Client: Which surface of the target does my 94-residue minibinder cover? The target is a helix-turn-helix domain-containing protein from Bacillota.

Target sequence: MRKNFYSVKEFYQILNFQVSKTTIYNQIKSGKIPVTYIGNCTLIPGYWVEDFCKRCKIEPVEDKDNG

Starting binder: SRRVRRAVKDIIRVIQEEFLEFGPSIPSLELNIRIRGRLVTLRMETKEPKKEKKLIEKMAFRILRRVKRLYPGLKIEVERNEYGVPSVIRFFLQ

Structure prediction before any mutation:
Amino acid sequence: MRKNFYSVKEFYQILNFQVSKTTIYNQIKSGKIPVTYIGNCTLIPGYWVEDFCKRCKIEPVEDKDNG
Amino acid sequence: SRRVRRAVKDIIRVIQEEFLEFGPSIPSLELNIRIRGRLVTLRMETKEPKKEKKLIEKMAFRILRRVKRLYPGLKIEVERNEYGVPSVIRFFLQ
């Protein structure tokens, strides 16, 4: 999981679709999430996403299915 | 169960949302979320406990309040480290 940039959709997927896109966009508007705009794309620097993931780890779930 | 899986997802979401909000202001804070059966454990570690204590407490309080609002009967335990900073929160699911 090493990219120079992640789209908002990719970050949403990294968060396992649990944090809404609306919440992510609100954090972008407030300056909590840095972004660069290229064309129609809102891009989050890879170093930031990787830092977030390292600082908020969810231990792997070996069995996702509980039944 | 589906109810337990929903609660786990809600707890993780609340933790992630609050860390999105507070994390930039608490630069040394690291979170670890572990799910084992019906227990969700949030561990919070800081390299600057004296400097970051107030904001960590604020973040932890908001997590607890939001989770209790979603699940009022949920059993929750909080541990504090030697600096009095919340360091572990355990959410016991039914």

Consultant: The binder's first helix lies across target Gln18, Val19, Lys32 and Phe52, while its first strand pairs with the target backbone from Arg55 to Glu59. Every structure and verdict here comes from computation, not measurement. Each variant is compared with the parent sequence, the best design so far.

Client: Binder Lys9 grazes target Gln18, and Pro27 grazes Arg55. Leu31 packs on target Cys56 and pairs with the Arg55 and Lys57 backbone. Do Lys9Arg, Pro27Gln and Leu31Ile together improve recognition?

Consultant: No, predicted recognition worsens. All three keep their contacts, leaving no visible cause.

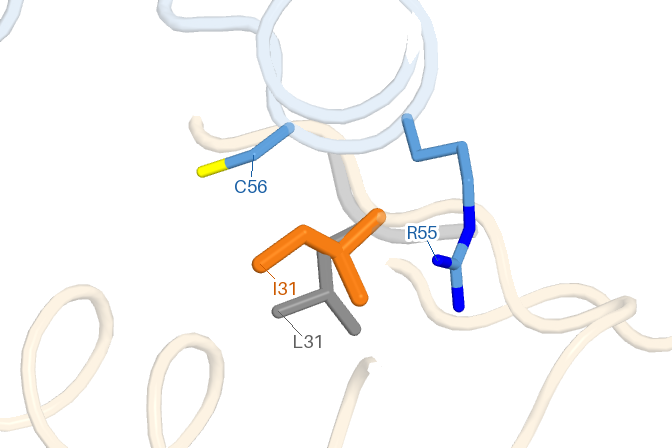
Leu31Ile beside target Arg55 and Cys56, with the old side chain gray, the new one orange and target residues blue. In every panel, a dashed line is a polar contact in that particular model; a bond that most other predictions lack is treated as absent in the text.

Client: Does Leu31Ile alone, at that strand position against target Cys56, hurt binding?

Consultant: Yes, it hurts predicted binding. Pairing and packing persist, so the contacts don't explain it. The change is dropped.

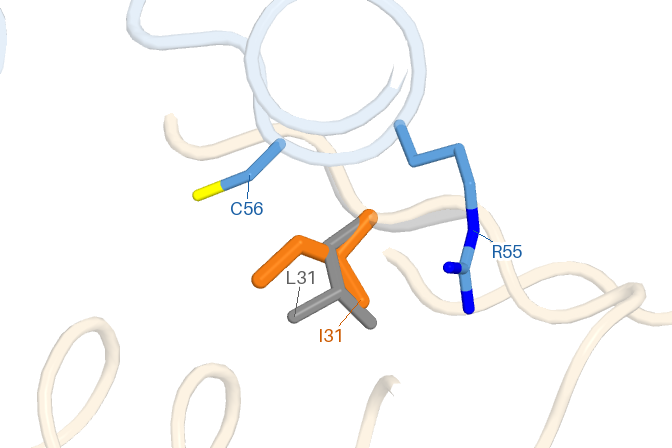
Leu31Ile with target Arg55 and Cys56.

Client: Arg13, in the binder's first helix, packs on target Gln18. Should the Arg13Val variant bind worse than the parent sequence?

Consultant: Yes, it is expected to bind worse. Valine still touches Gln18, but a long, charged side chain may suit that polar neighbor better.

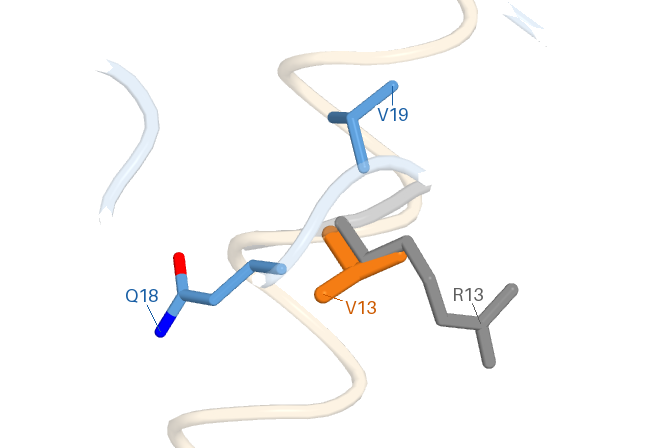
Arg13Val with target Gln18 and Val19.

Client: Binder Gln16 rests on target Val19, and Pro27, in a loop, brushes Arg55. My colleague thinks Gln16Leu with Pro27Gln binds more poorly. Is that true?

Consultant: No, predicted binding is stronger, and this becomes the parent sequence. Leu16 reaches target Phe52 as well as Val19, while Gln27 still only brushes Arg55. The binder shifts, moving its Leu20 off target Phe11 and onto Gln27 and Trp48. Leucine plausibly suits this hydrophobic patch, though neither change is isolated.

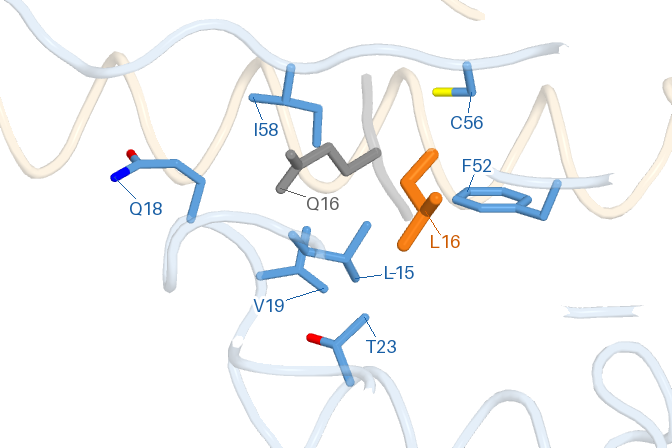
Gln16Leu amid target Leu15, Gln18, Val19, Thr23, Phe52, Cys56 and Ile58.

Client: Phe19, on the same helix, packs against target Phe52, Arg55 and Cys56. Does Phe19Met improve recognition?

Consultant: No, computed recognition worsens. Methionine keeps those partners, but binder Leu16 loses target Phe52. A rigid ring may support this cluster better than a flexible chain.

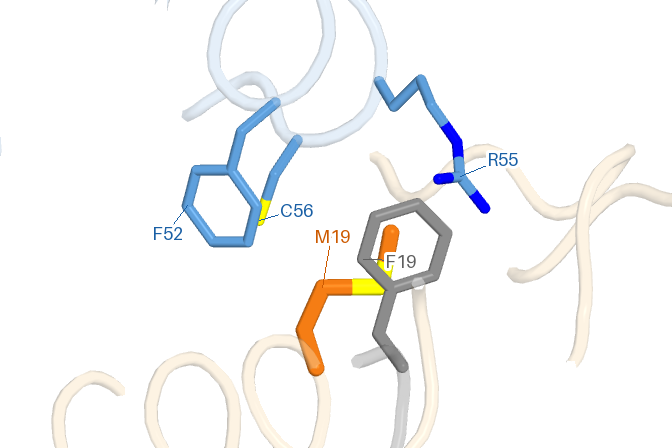
Phe19Met with target Phe52, Arg55 and Cys56.

Client: Binder Leu31 sits on target Cys56, Ile35 packs on Val61, and Gly37 skims Glu62. Does combining Leu31Met, Ile35Val and Gly37His hurt binding?

Consultant: Yes, predicted binding suffers badly. Met31 keeps its contacts, Val35 hardly reaches target Val61, and His37 finds no steady partner. Looser packing at the strand's end may contribute, but the blame can't be divided.

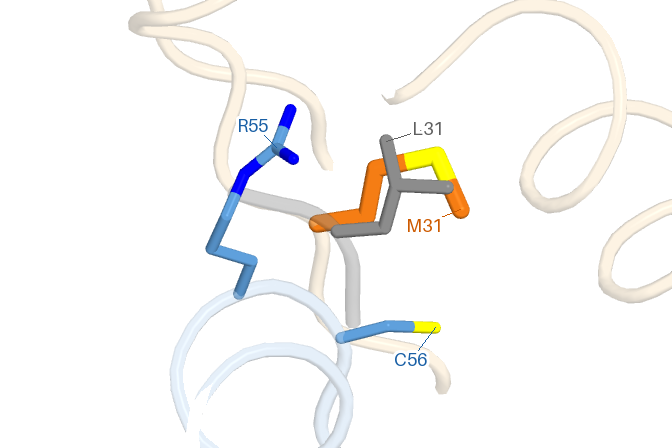
Leu31Met with target Arg55 and Cys56.

Client: Binder Lys58, in the second helix, and Lys75, in a loop, have no steady target contact. Should Lys58Glu and Lys75Arg, with Leu31Ile over target Cys56, bind worse?

Consultant: No, this variant should bind better in the model, and all three changes carry forward. Ile31 keeps leucine's contacts, Glu58 and Arg75 stay off the interface, and binder Arg36 gains packing on target Glu62. The cause is unclear: Leu31Ile alone was unfavorable in the starting sequence, so its context may matter.

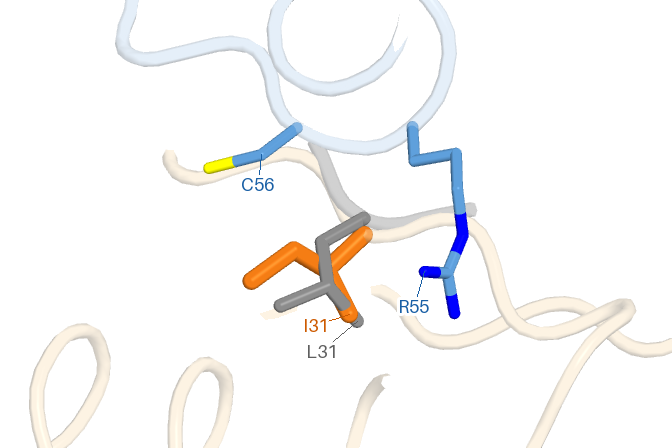
Leu31Ile against target Arg55 and Cys56.

Client: Gly23, late in the binder's first helix, hydrogen bonds to target Arg55 through its backbone. Is my colleague right that Gly23Phe binds more poorly?

Consultant: No, it is predicted to bind more strongly and becomes the parent sequence. Phe23 keeps that bond and packs on target Asp51, Phe52 and Arg55, although binder Leu29 loses its bond to Arg55. The ring probably covers surface that glycine leaves bare.

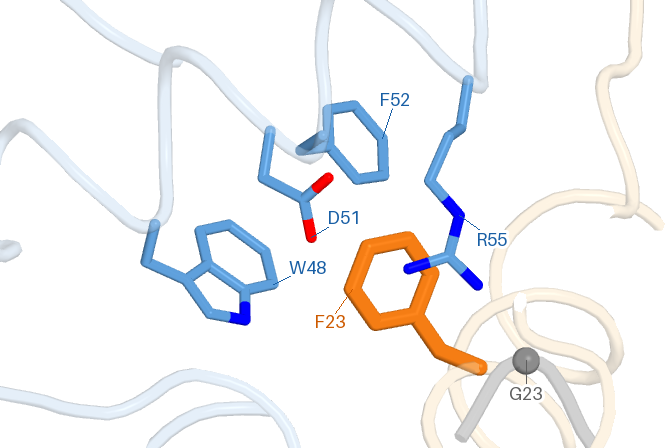
Gly23Phe with target Trp48, Asp51, Phe52 and Arg55.

Client: Binder Phe23 now covers that patch, Gln27 brushes target Arg55, and Ile31 meets Cys56. Do Phe23Gln, Gln27Pro and Ile31Leu improve recognition?

Consultant: No, predicted recognition worsens sharply. Gln23 hydrogen bonds to target Arg55 and the Lys32 backbone but gives up the ring's packing. Pro27 and Leu31 keep their positions' contacts, so lost packing is the likeliest, though unisolated, cause.

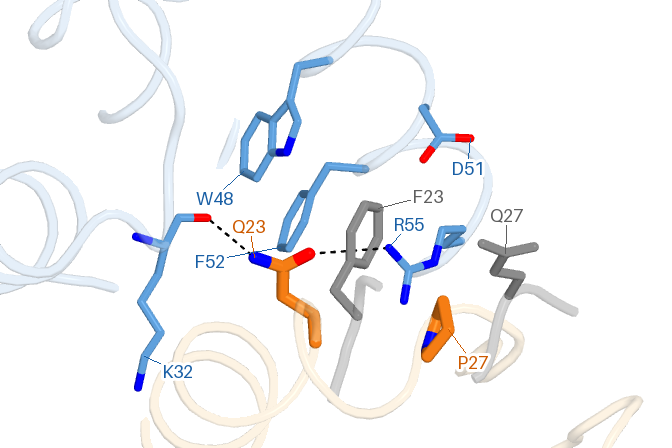
Phe23Gln and Gln27Pro with target Lys32, Trp48, Asp51, Phe52 and Arg55.

Client: Binder Glu17 lightly touches target Thr23 and Gln27. Does Glu17Ser hurt binding when paired with Phe23Gln, which replaces the ring on target Phe52?

Consultant: Yes, predicted binding falls steeply. Ser17 hydrogen bonds to target Lys32, and Gln23 bonds to and packs on Arg55, but no longer covers Asp51 or Phe52. The new polar contacts apparently don't compensate.

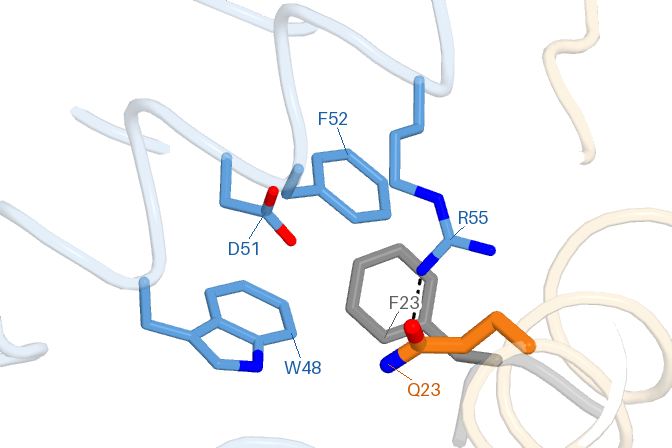
Phe23Gln with target Trp48, Asp51, Phe52 and Arg55.

Client: Binder Leu20 nestles among target Gln27, Ile33, Trp48 and Phe52, beside the patch under Phe23. Should Leu20Val with Phe23Gln bind worse?

Consultant: Yes, far worse in the prediction. Val20 packs only on target Lys32 and Phe52, and Gln23 retains just the backbone bond to Arg55. Both changes strip hydrophobic contact, so either could be responsible.

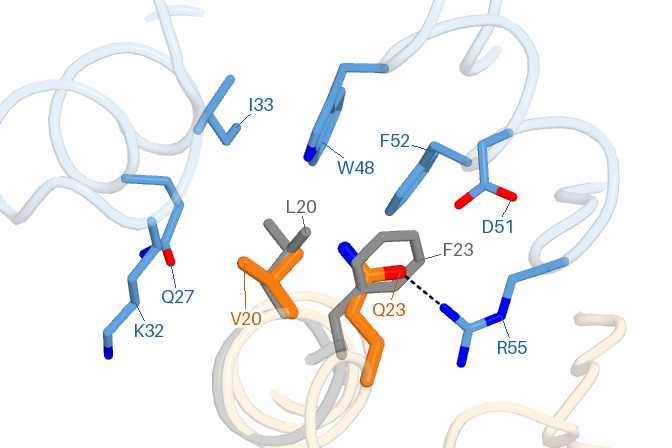
Leu20Val and Phe23Gln with target Gln27, Lys32, Ile33, Trp48, Asp51, Phe52 and Arg55.

Client: Binder Ile12 packs on target Gln18, and Leu16 on Val19 and Phe52. My colleague expects Ile12Leu with Leu16Lys to bind more poorly. Do you agree?

Consultant: Yes, predicted binding is much poorer. Leu12 only grazes target Gln18 and Ile58, while Lys16 trades its packing for a hydrogen bond to Gln18. A charge probably fits this greasy patch badly, though Ile12Leu may contribute.

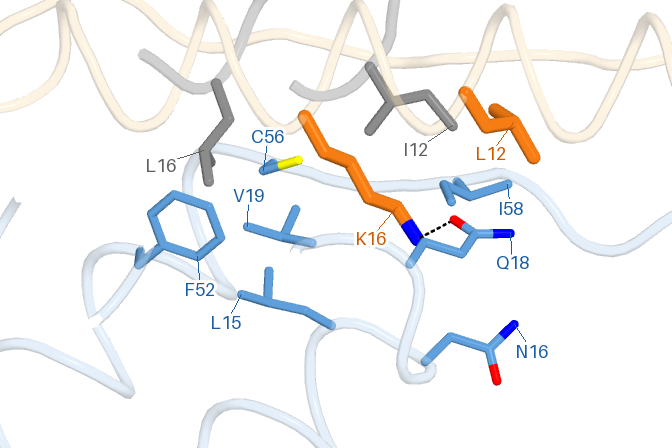
Leu16Lys and Ile12Leu with target Leu15, Asn16, Gln18, Val19, Phe52, Cys56 and Ile58.

Client: Binder Leu20 reaches in toward target Ile33 and Trp48. Does Leu20Ala alone improve recognition?

Consultant: No, computed recognition is far worse. Alanine loses both and merely skims target Gln27, Lys32 and Phe52. A methyl group seems too small to fill this hollow.

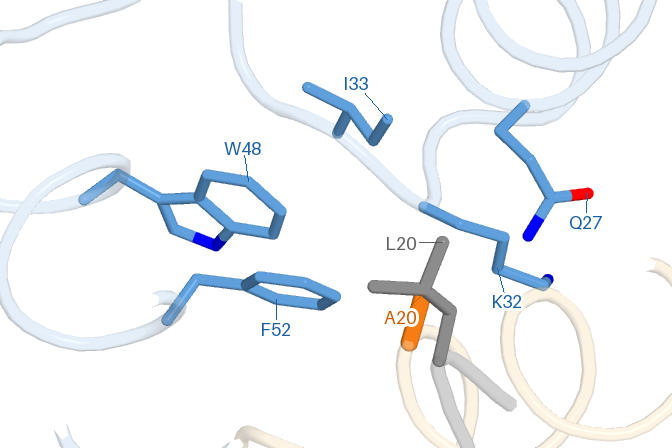
Leu20Ala with target Gln27, Lys32, Ile33, Trp48 and Phe52.

Client: Does Leu16Arg, replacing the leucine on target Val19 and Phe52, hurt binding?

Consultant: Yes, severely, according to the prediction. Arginine hydrogen bonds to target Gln18 and the Leu15 backbone and packs on Leu15 and Ile58, but leaves Val19 and Phe52. As with lysine, hydrogen bonds seem a poor exchange for that packing.

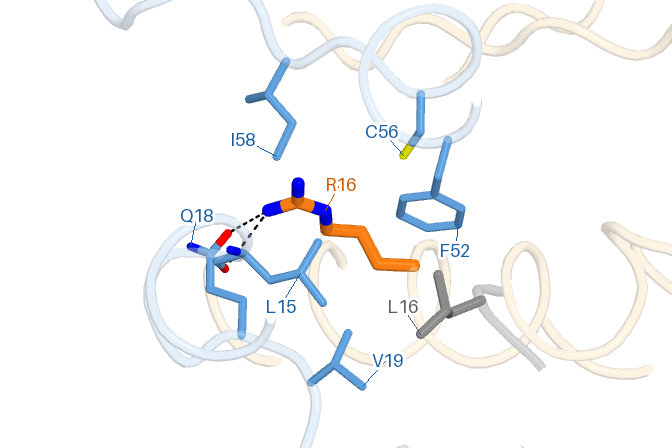
Leu16Arg with target Leu15, Gln18, Val19, Phe52, Cys56 and Ile58.

Client: Binder Leu16 and Leu20 share target Phe52, while Leu29, on the strand, barely meets Arg55. Should Leu16Ile, Leu20Met and Leu29Val together bind worse?

Consultant: Yes, worse than the parent sequence in the model. Ile16 swaps target Phe52 for Ile58, Met20 swaps Trp48 for Phe11, and Val29 gains a backbone bond to Arg55 as Phe23 loses its own. Shape may matter alongside hydrophobicity, though no change is isolated.

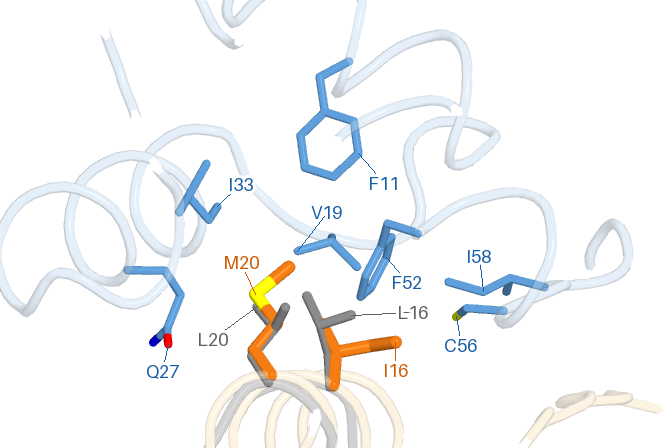
Leu20Met and Leu16Ile with target Phe11, Val19, Gln27, Ile33, Phe52, Cys56 and Ile58.

Client: Binder Lys9 bonds to the target Phe17 backbone and packs on Gln18; Phe19 touches target Phe52, Arg55 and Cys56. Is my colleague right that Lys9Asn with Phe19Leu binds more poorly?

Consultant: Yes, predicted binding is far weaker. Asn9 loses the bond and scarcely touches target Gln18. Leu19 loses Arg55, and binder Phe23 loses its backbone bond there. Both replacements may simply lack reach.

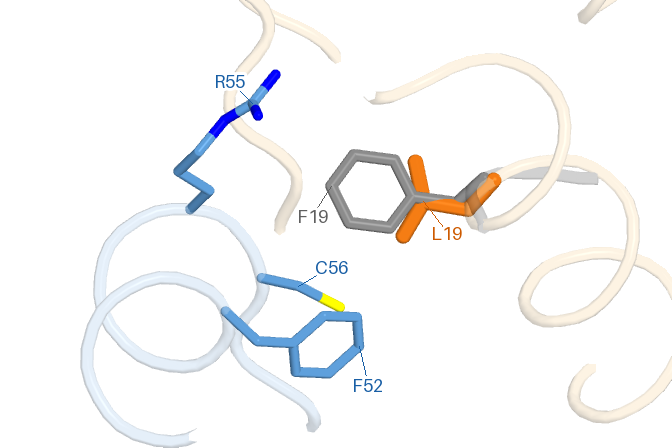
Phe19Leu with target Phe52, Arg55 and Cys56.

Client: Binder Ile31 pairs with the backbone of target Arg55 and Lys57. Does Ile31Pro improve recognition?

Consultant: No, predicted recognition deteriorates greatly. Proline still packs on target Cys56 and bonds to Lys57, but the Arg55 bond disappears. Proline has no backbone NH to donate, which likely disrupts the strand pairing.

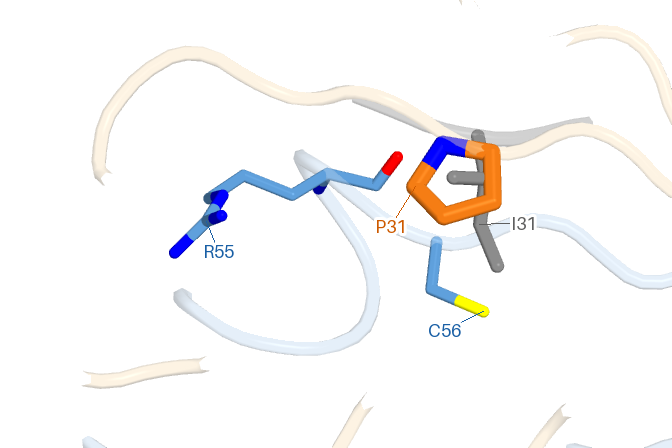
Ile31Pro with target Arg55 and Cys56.

Client: Arg34, on the binder's strand, packs on target Glu59 and forms a salt bridge with it. Does Arg34Lys hurt binding?

Consultant: No, predicted binding is essentially unchanged, and the parent sequence stays. Lysine keeps the packing without the salt bridge, and binder Arg36 loses target Glu62. These probably exposed charge pairs seem to contribute little.

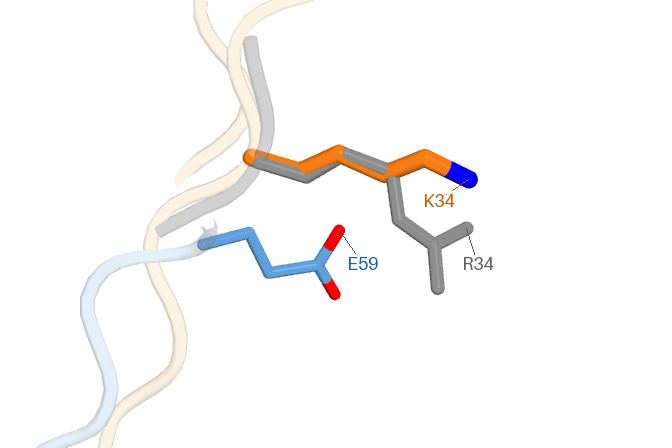
Arg34Lys with target Glu59.

Client: Which design comes out best overall?

Consultant: The one carrying Gln16Leu, Gly23Phe, Pro27Gln, Leu31Ile, Lys58Glu and Lys75Arg. Its modelled interface is confident, and it is predicted to bind far better than the starting binder.

Final sequence: SRRVRRAVKDIIRVILEEFLEFFPSIQSLEINIRIRGRLVTLRMETKEPKKEKKLIEEMAFRILRRVKRLYPGLRIEVERNEYGVPSVIRFFLQ

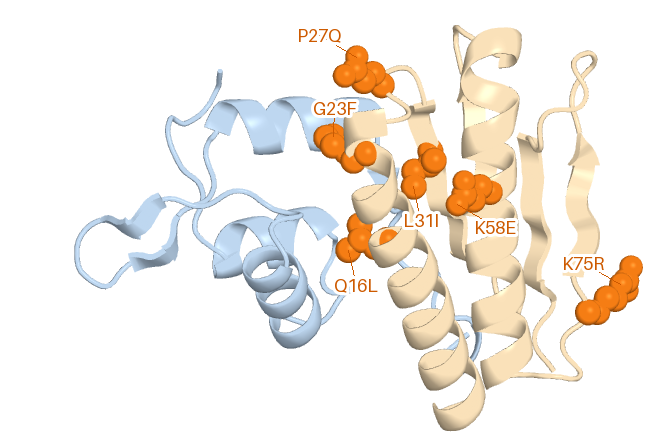
The final complex, with the target pale blue, the binder pale orange and side chains that differ from the start as orange spheres.

Client: So what does this target want from a binder?

Consultant: The predictions favor a hydrophobic helix face around target Phe52. That means binder Leu16 against target Val19, Leu20 reaching target Ile33 and Trp48, and aromatic rings at binder positions 19 and 23 beside target Arg55. Long, charged side chains at binder positions 9 and 13 also look preferable, though the evidence at 9 comes only from combined changes.

They also favor an intact strand, with binder positions 31 and 33 pairing with the backbone of target Arg55, Lys57 and Glu59. Leucine or isoleucine can serve at 31, depending on context, and arginine or lysine at 34. They disfavor charge at binder position 16, small residues at 20, proline at 31 and probably glutamine at 23, especially where a new hydrogen bond costs hydrophobic packing.